# Fitting a nanobody to a helical patch on RelE

A phenylalanine near the N-terminus of this target sits beside a helical surface of leucines and valine, with an asparagine and charged side chains along the edge. The target is RelE from Streptosporangiales, the mRNA-degrading endonuclease of the RelBE toxin-antitoxin system, and the binder is a 125-residue nanobody. All structures and outcomes here are computed, with no affinity measurements behind them.

Target sequence: MTYKFDGFHGRALYELNGLPEHVRNGPLVERLLQLLESPWDAVPERPGQSMVRHAFFGEDDQGMLTFVVHDQTETLRIVDILWVG

Starting nanobody: QVQLVESGGGSVQAGGSLRLSCAASGTTSDIFRVGWFRQAPGKEREGVAALYVEFGITYYADSVKGRFTVSLDNAKNTVYLQMNSLKPEDTALYYCAAIDKSNIRNFGWNGFQYWGQGTQVTVSA

Computed backbone of the complex, before any changes:
Amino acid sequence: MTYKFDGFHGRALYELNGLPEHVRNGPLVERLLQLLESPWDAVPERPGQSMVRHAFFGEDDQGMLTFVVHDQTETLRIVDILWVG
Amino acid sequence: QVQLVESGGGSVQAGGSLRLSCAASGTTSDIFRVGWFRQAPGKEREGVAALYVEFGITYYADSVKGRFTVSLDNAKNTVYLQMNSLKPEDTALYYCAAIDKSNIRNFGWNGFQYWGQGTQVTVSA
């Protein structure tokens, strides 16, 4: 079952453009594809039934995505991107 | 199956601009990535600009960063390459290319499956 991508929102819009090219064209896309297939495998932002989740990406977990899962629409949106380069 | 047809090529003086178009037809909903490549006489074909359709993520060759912009009009199934501040070394045959969803794990400039016939861009000094 694959969720639909609902875009980059909030800070993620700005942060996307600040990523190195080799991160955008590789690790970021790879992680997005994995999340769309299995959004619930990522860690909740807080314990319990939180719809806001974190996912690490990149070699040695240099990046972290914060995303929101909307289960009713089966959509996923990215709201924050952190890259420690 | 995806068919790609380029247009918009031509001759321009250095410093000028051109906008290339690539019309996509066929099973276009399966397109995952679309981009532009170029080949000058006697040179290897090189990637220029590309776009991940679903994510809106773009990437560029270093030689064109800041001068070229790739974009997509989904309503028209048309990919554009806006080329500004053109230089004589940009002279080449420009190709539109695509990857469908069956080949999504080939990152960078590899794995492009569908190709147009090309449109010539000539930049005179």

Numbering runs sequentially along each chain and follows no antibody scheme. Each step makes replacements in the current lead, meaning the best nanobody so far, and is compared with it.

## CDR2 and the flanking loops

Step 1 combines Y52I, F55Y, R105P and G108R. The binder's Tyr52 hydrogen bonds to target Asn25 and rests against Val29, while its Phe55 lies among target Phe5, Val29, Leu32, Leu33 and Leu36. In CDR3, Arg105 grazes target Glu30 and Gly108 grazes Asn25. The predicted effect is strongly negative, and the variant cannot be placed reliably. A hydroxyl at 55 might be costly in such oily surroundings, but any of the replacements could be responsible.

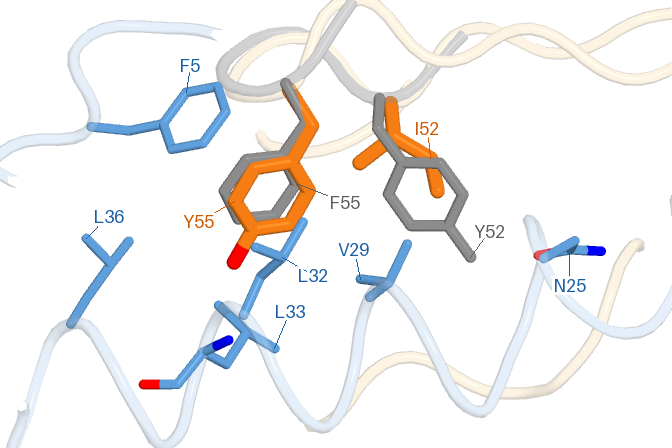
F55Y and Y52I overlaid on the earlier pose near target Phe5, Asn25 and Val29, with old side chains gray, new ones orange and target residues blue. The close-ups each come from a single predicted structure, whose polar contacts are dashed; the text follows the consensus of the predictions, so the two can differ.

Step 2 tries E54R alone, at a CDR2 glutamate that only brushes target Phe5 and Leu36. The predicted effect is negative by a wide margin, with no dependable pose. Arginine's long, positively charged side chain may suit this nonpolar edge poorly.

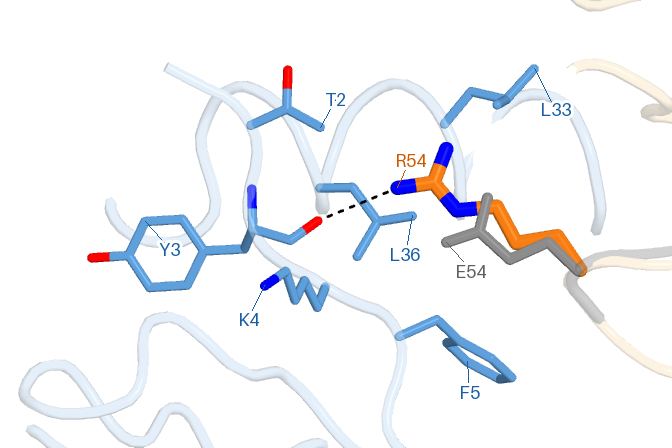
E54R beside target Lys4, Phe5 and Leu36.

Step 3 brings E54G, F107L, G108D and G111Y. The binder's Glu54 and Gly108 make the faint contacts already described, Phe107 covers target Gly26, Val29 and Glu30, and Gly111 has no lasting contact. Together they have a large negative predicted effect, and the binding mode becomes uncertain. Replacing two glycines could strain CDR3, though no replacement is tested separately here.

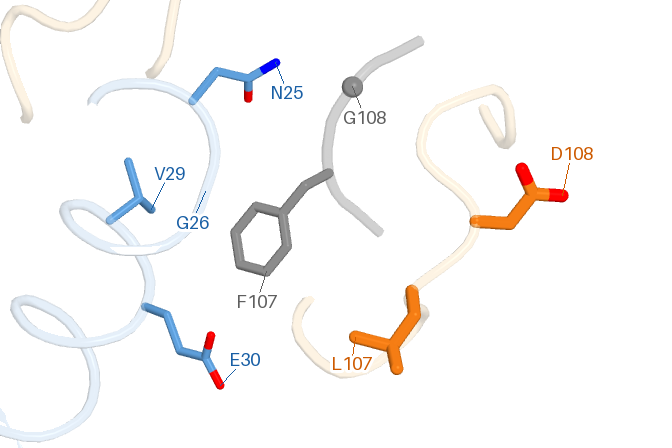
F107L and G108D overlaid on the earlier pose near target Asn25, Gly26, Val29 and Glu30.

In step 4 the replacements are F32R, Y52F, Y59W and R105Q. The binder's Phe32, in CDR1, leans on target Leu33, its Tyr52 and Tyr59 both meet Asn25, and its Arg105 skims Glu30. The predicted effect is negative. No trustworthy pose emerges, so a charge beside target Leu33 and extra bulk at 59 are only suspects.

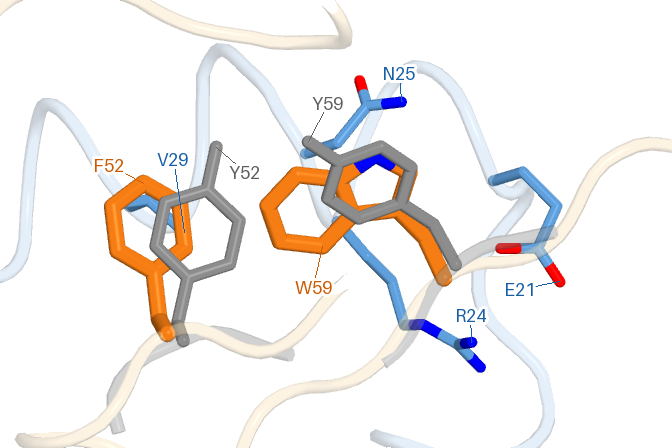
Y52F and Y59W near target Glu21, Arg24, Asn25 and Val29.

Step 5 is I57A, shortening a binder side chain that touches target Phe8, Arg24 and Leu28. A strongly negative effect is predicted, and the placement is unresolved. Alanine probably leaves unfilled the space that isoleucine occupies.

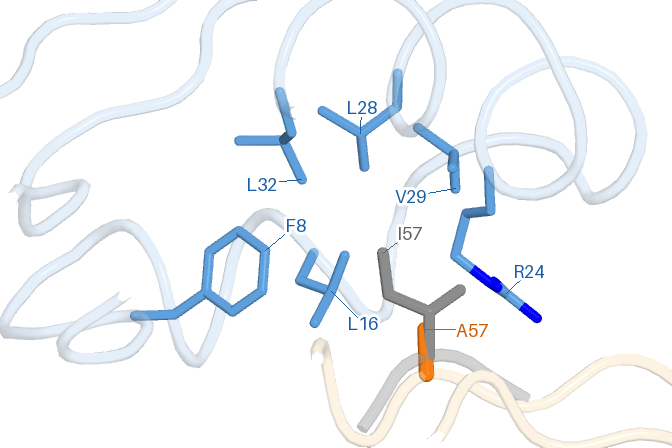
I57A overlaid on the earlier pose near target Phe8, Arg24 and Leu28.

Step 6 pairs Y52P with G108T, changing the binder tyrosine against target Asn25 and Val29 and the glycine that grazes Asn25. Here the predicted effect is heavily negative, without a credible pose. Proline removes the ring and restricts the backbone, which may distort CDR2, although threonine could contribute too.

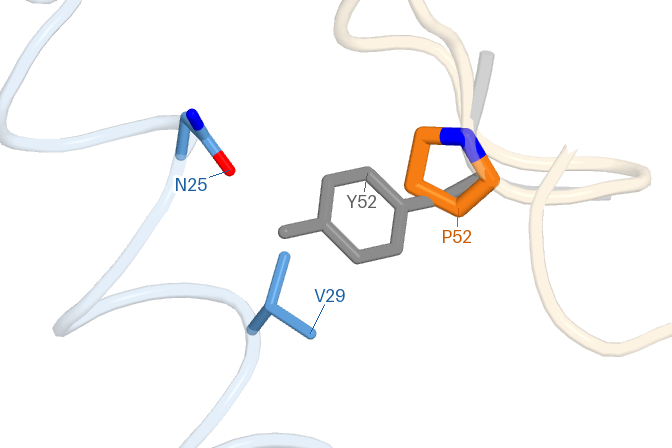
Y52P overlaid on the earlier pose beside target Asn25 and Val29.

Step 7 makes E54P and F107Q, at the binder's light contact with target Phe5 and Leu36 and its ring over Gly26, Val29 and Glu30. The pair has a sharply negative predicted effect, and the model settles on no clear arrangement. A stiffened CDR2 or a polar amide beside target Val29 could each account for it.

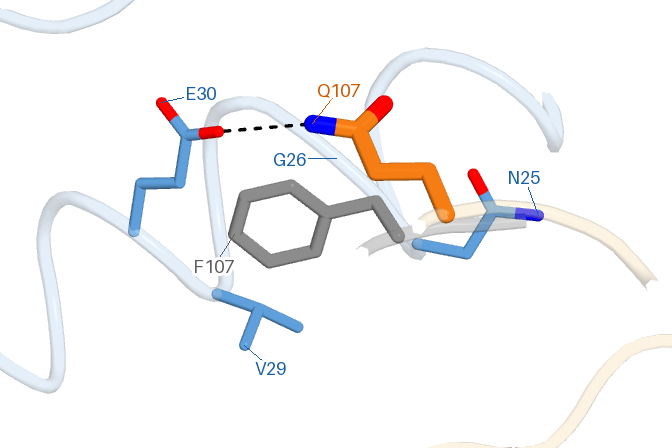
F107Q near target Gly26, Val29 and Glu30.

## The Glu21 and Asn25 edge

Step 8 combines F32L, E54I, Y59L and R105N. Beforehand, the binder's Phe32 touches target Leu33 and Tyr59 touches Asn25, while Glu54 skims Phe5 and Leu36, and Arg105 skims Glu30. The predicted effect is positive, and this variant becomes the current lead.

The binder's Leu32 keeps the contact with target Leu33, Ile54 settles against Phe5, and Leu59 reaches both Glu21 and Asn25. Its Asn105 has no steady partner. Nearby, binder Ile57 trades target Leu28 for Val29, Tyr52 lets go of Asn25, and the backbone of Thr58 gains a hydrogen bond to that asparagine. Putting a hydrocarbon beside target Phe5 makes chemical sense, but this step cannot divide the credit.

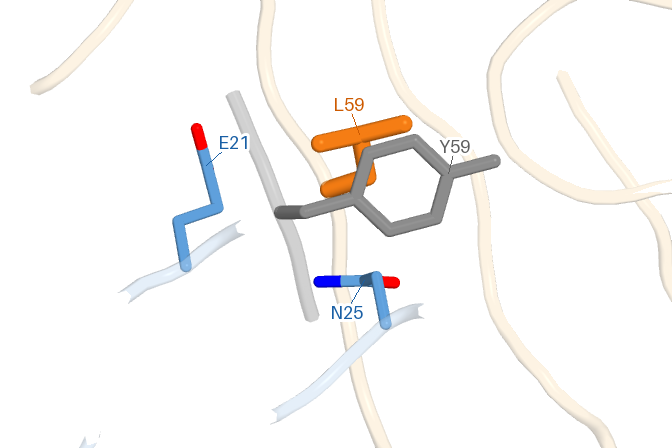
Y59L next to target Glu21 and Asn25.

Step 9 applies L59Y, restoring the original residue where the binder's leucine meets target Glu21 and Asn25. The predicted effect is strongly negative. Tyrosine touches the same residues, and binder Tyr52 returns to Asn25, now hydrogen bonding to its backbone. However, the Thr58 backbone bond to Asn25 disappears, as does binder Leu32's contact with target Leu33. Leucine at 59 therefore matters in this background, perhaps because its smaller size lets CDR2 seat differently.

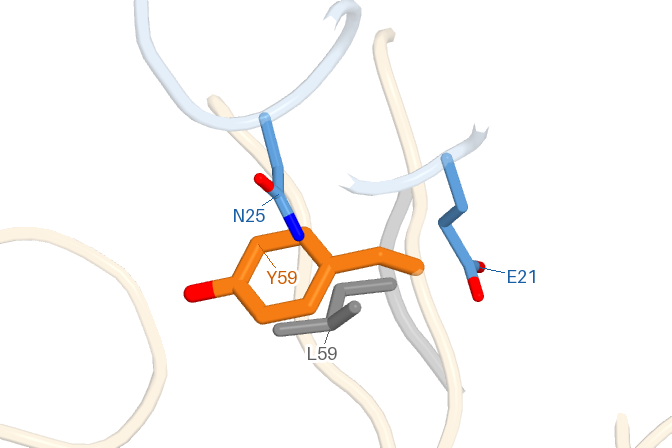
L59Y next to target Glu21 and Asn25.

## The patch around Phe5

Step 10 tests F55T on the binder ring surrounded by target Phe5, Val29, Leu32, Leu33 and Leu36. The predicted effect is very negative, and no reliable pose remains. Threonine is probably too short and polar to cover this broad hydrophobic surface.

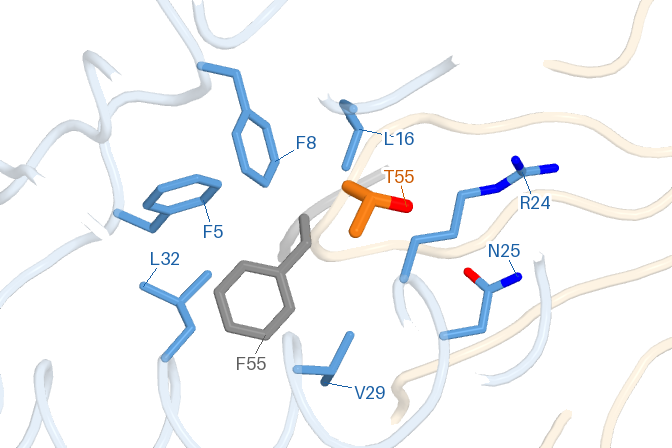
F55T near target Phe5, Phe8, Val29 and Leu32.

Step 11 puts F55K into the same cluster of target Phe5, Val29 and leucines. This too has a large negative predicted effect and leaves the placement in doubt. Lysine has length, but it lacks a flat face and would likely bring an unpaired charge into the patch.

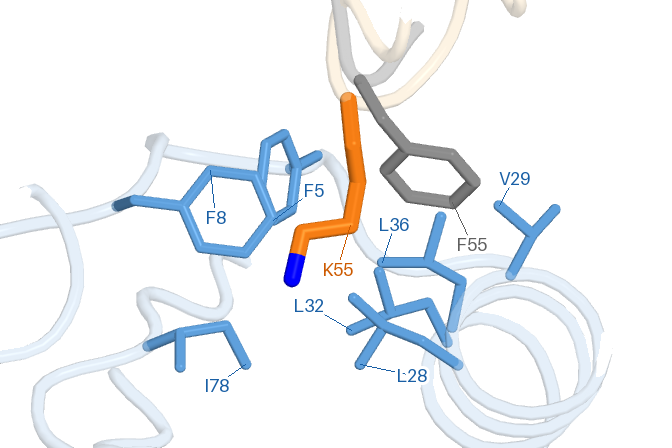
F55K overlaid on the earlier pose near target Phe5, Val29, Leu32 and Leu36.

Step 12 makes L32E, Y52F, I57E and L59F. In the current lead, binder Leu32 contacts target Leu33, Tyr52 contacts Val29, Ile57 contacts Phe8, Arg24 and Val29, and Leu59 contacts Glu21 and Asn25. The combined predicted effect is strongly negative, with no convincing pose. Two carboxylates at largely nonpolar contacts are a plausible cause, as is the return of a ring at 59.

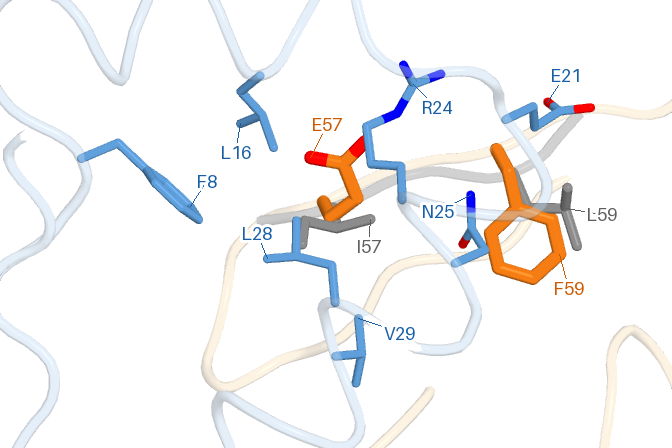
I57E and L59F overlaid on the earlier pose near target Phe8, Glu21, Arg24 and Asn25.

Step 13 is I54S, at the binder isoleucine resting on target Phe5. The predicted effect is steeply negative, and the complex is poorly defined. Serine offers little nonpolar surface to a ring, which suggests that the isoleucine contact is useful.

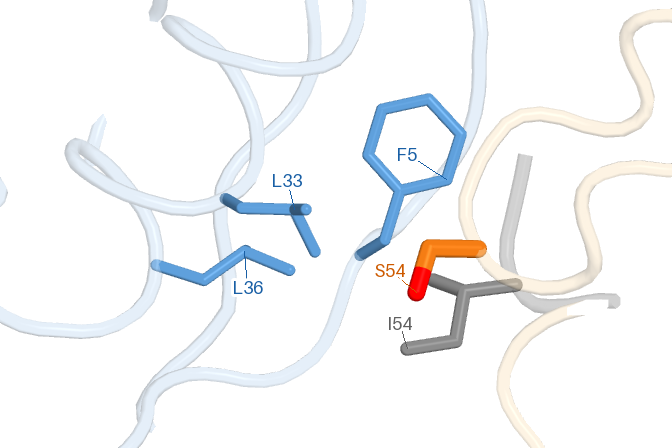
I54S overlaid on the earlier pose near target Phe5, Leu33 and Leu36.

Step 14 tries I54Y at that same contact with target Phe5. Again the predicted effect is strongly negative and the pose uncertain. Extra surface is evidently not enough, and the position may need isoleucine's compact, branched shape.

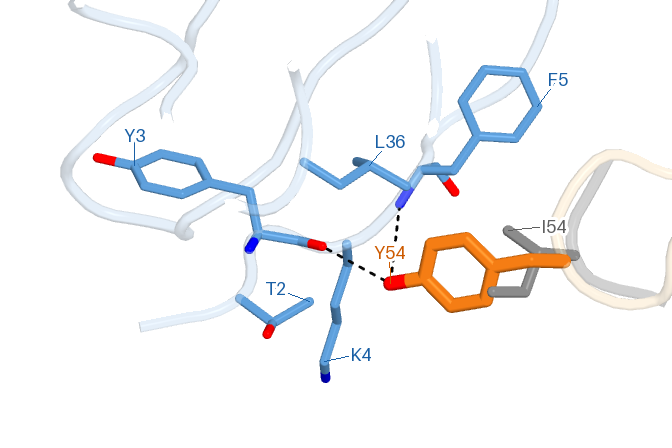
I54Y near target Tyr3, Phe5 and Leu36.

## The helix face around Val29

Step 15 joins Y52F and T58S. The binder's Tyr52 now lies against target Val29 without its original hydrogen bond, and Thr58 binds Asn25 through its backbone. The predicted effect is positive, so both replacements enter the current lead.

Phe52 and Ser58 keep those contacts, and binder Phe107 adds one with target Leu33. Dropping a hydroxyl that no longer bonds to the target may make the ring easier to bury, while a backbone bond does not need threonine's methyl group. Neither replacement is isolated. Still, Y52F also appears in steps 4 and 12, which shows how little a losing combination says about each member.

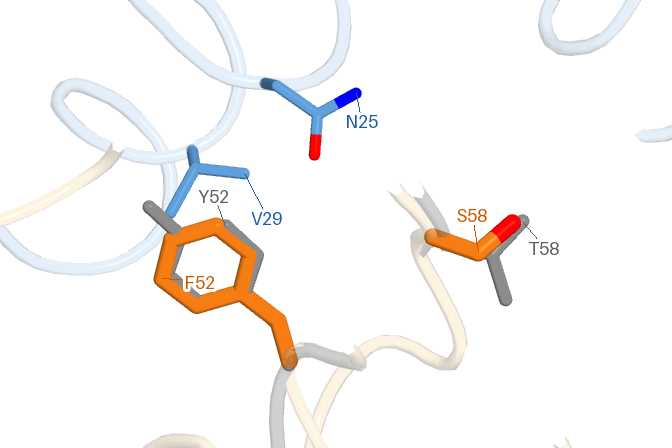
Y52F and T58S beside target Asn25 and Val29.

Step 16 combines F52M, I54N, F55L and L59Y. These alter the binder's contacts with target Val29, with Phe5, with the leucine-rich patch, and with Glu21 and Asn25, respectively. The predicted effect is deeply negative, and no firm pose is found. That agrees with the earlier results for a polar residue at 54 and tyrosine at 59, but leaves the separate effects of Met52 and Leu55 unknown.

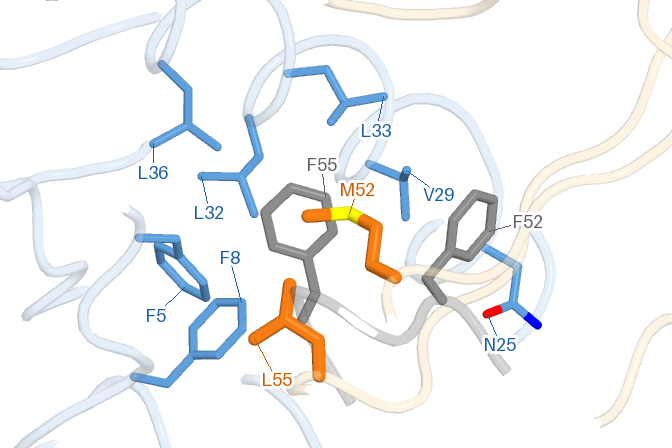
F55L and F52M near target Phe5, Asn25, Val29 and Leu33.

Step 17 introduces I57F and F107K. At this point binder Ile57 touches target Arg24, Asn25 and Val29, and Phe107 touches Val29, Glu30 and Leu33. The predicted effect is negative.

The new Phe57 reaches target Phe8, Leu16, Arg24, Leu28 and Val29, and Lys107 forms a salt bridge with Glu30. Binder Phe52 also gains Asn25, and the Ser58 backbone bonds to Arg24. Against that, position 107 gives up its hydrophobic partners, and Leu59 loses both Glu21 and Asn25. The larger ring may shift CDR2, and an exposed salt bridge may repay little of what is lost.

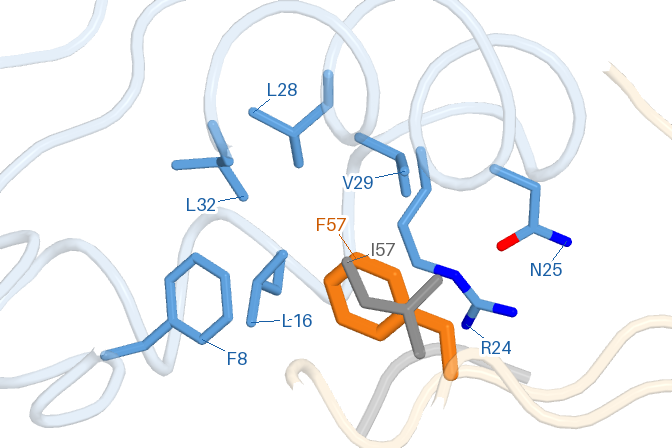
I57F among target Phe8, Leu16, Arg24, Leu28 and Val29.

## CDR1 and CDR3 at the rim

Step 18 makes D30S at a CDR1 aspartate with no lasting target contact. The predicted effect is neutral, and the current lead keeps Asp30. Serine also stays clear of the target. Binder Arg33 gains a hydrogen bond to target Asn25, Phe52 touches Asn25, and Phe107 touches Gly26, yet these additions bring no clear benefit.

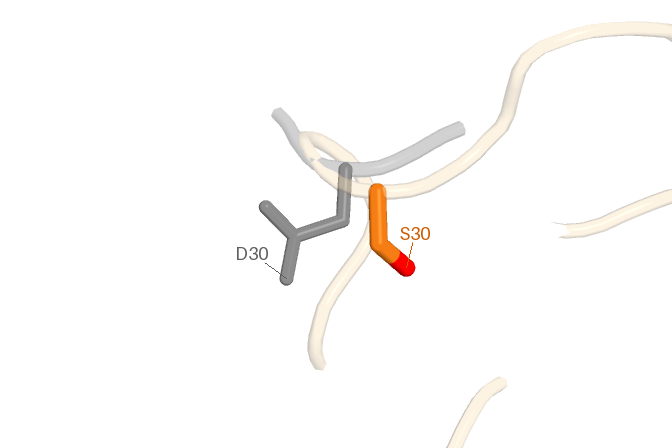
D30S, with no target residue close enough to be drawn.

Step 19 tests F107L alone, replacing the binder ring that lies on target Val29, Glu30 and Leu33. The predicted effect is positive, and the leucine is kept. It only grazes target Leu33, while binder Arg33 hydrogen bonds to Asn25, Phe52 gains Asn25, and Ile57 loses Val29. The contacts do not explain the gain, since the same Asn25 interactions appear in the neutral step 18. F107L is also part of step 3, so its companions or the earlier background probably account for that loss.

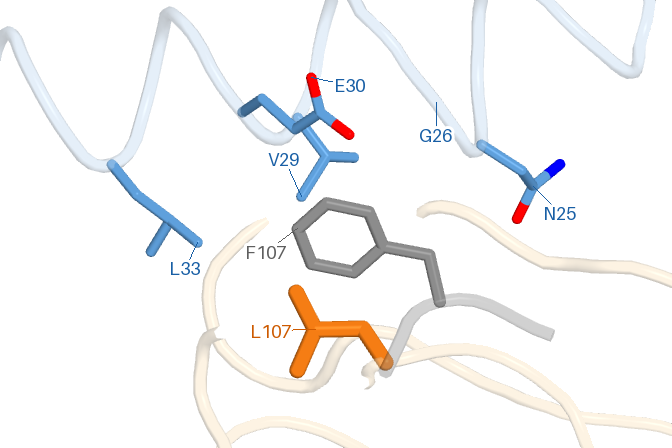
F107L near target Val29, Glu30 and Leu33.

## The assembled interface

The best design overall comes from step 19 and carries F32L, Y52F, E54I, T58S, Y59L, R105N and F107L. It is predicted to be far better than the starting nanobody, and its interface is modelled with confidence.

Final nanobody: QVQLVESGGGSVQAGGSLRLSCAASGTTSDILRVGWFRQAPGKEREGVAALFVIFGISLYADSVKGRFTVSLDNAKNTVYLQMNSLKPEDTALYYCAAIDKSNINNLGWNGFQYWGQGTQVTVSA

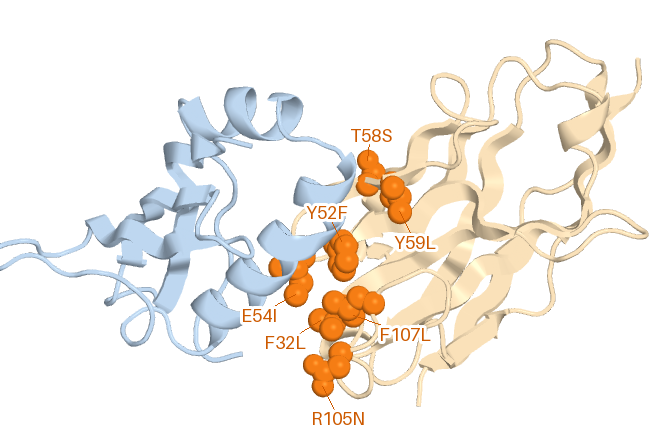
The final complex, with the target pale blue, the binder pale orange and side chains that differ from the start as orange spheres.

## What this target wants from a binder

The predictions favor an interface carried mainly by CDR2. At its center, binder Phe55 spans target Phe5, Val29, Leu32, Leu33 and Leu36. Around it, they favor branched hydrophobic side chains: Ile54 against target Met1 and Phe5, and Ile57 against Phe8 and Arg24. Binder Phe52 covers target Asn25 and Val29, and Ile104 adds a contact with Leu33.

At the polar edge, the favored binder has leucine at 59, touching target Glu21 and Asn25. The Ser58 backbone and Arg33 hydrogen bond to target Asn25, and framework Lys65 forms a salt bridge with Glu21, though none of these bonds is tested in isolation. At binder position 107, leucine is preferred to phenylalanine despite touching less.

The clearest predicted penalties come from threonine or lysine at 55, alanine at 57, arginine, serine or tyrosine at 54, and tyrosine at 59. Prolines in CDR2 and replacements of Gly108 appear only in losing combinations, so they call for caution on weaker evidence. Overall, the predictions favor nonpolar side chains of the right size over simply adding bulk, charge or more contacts.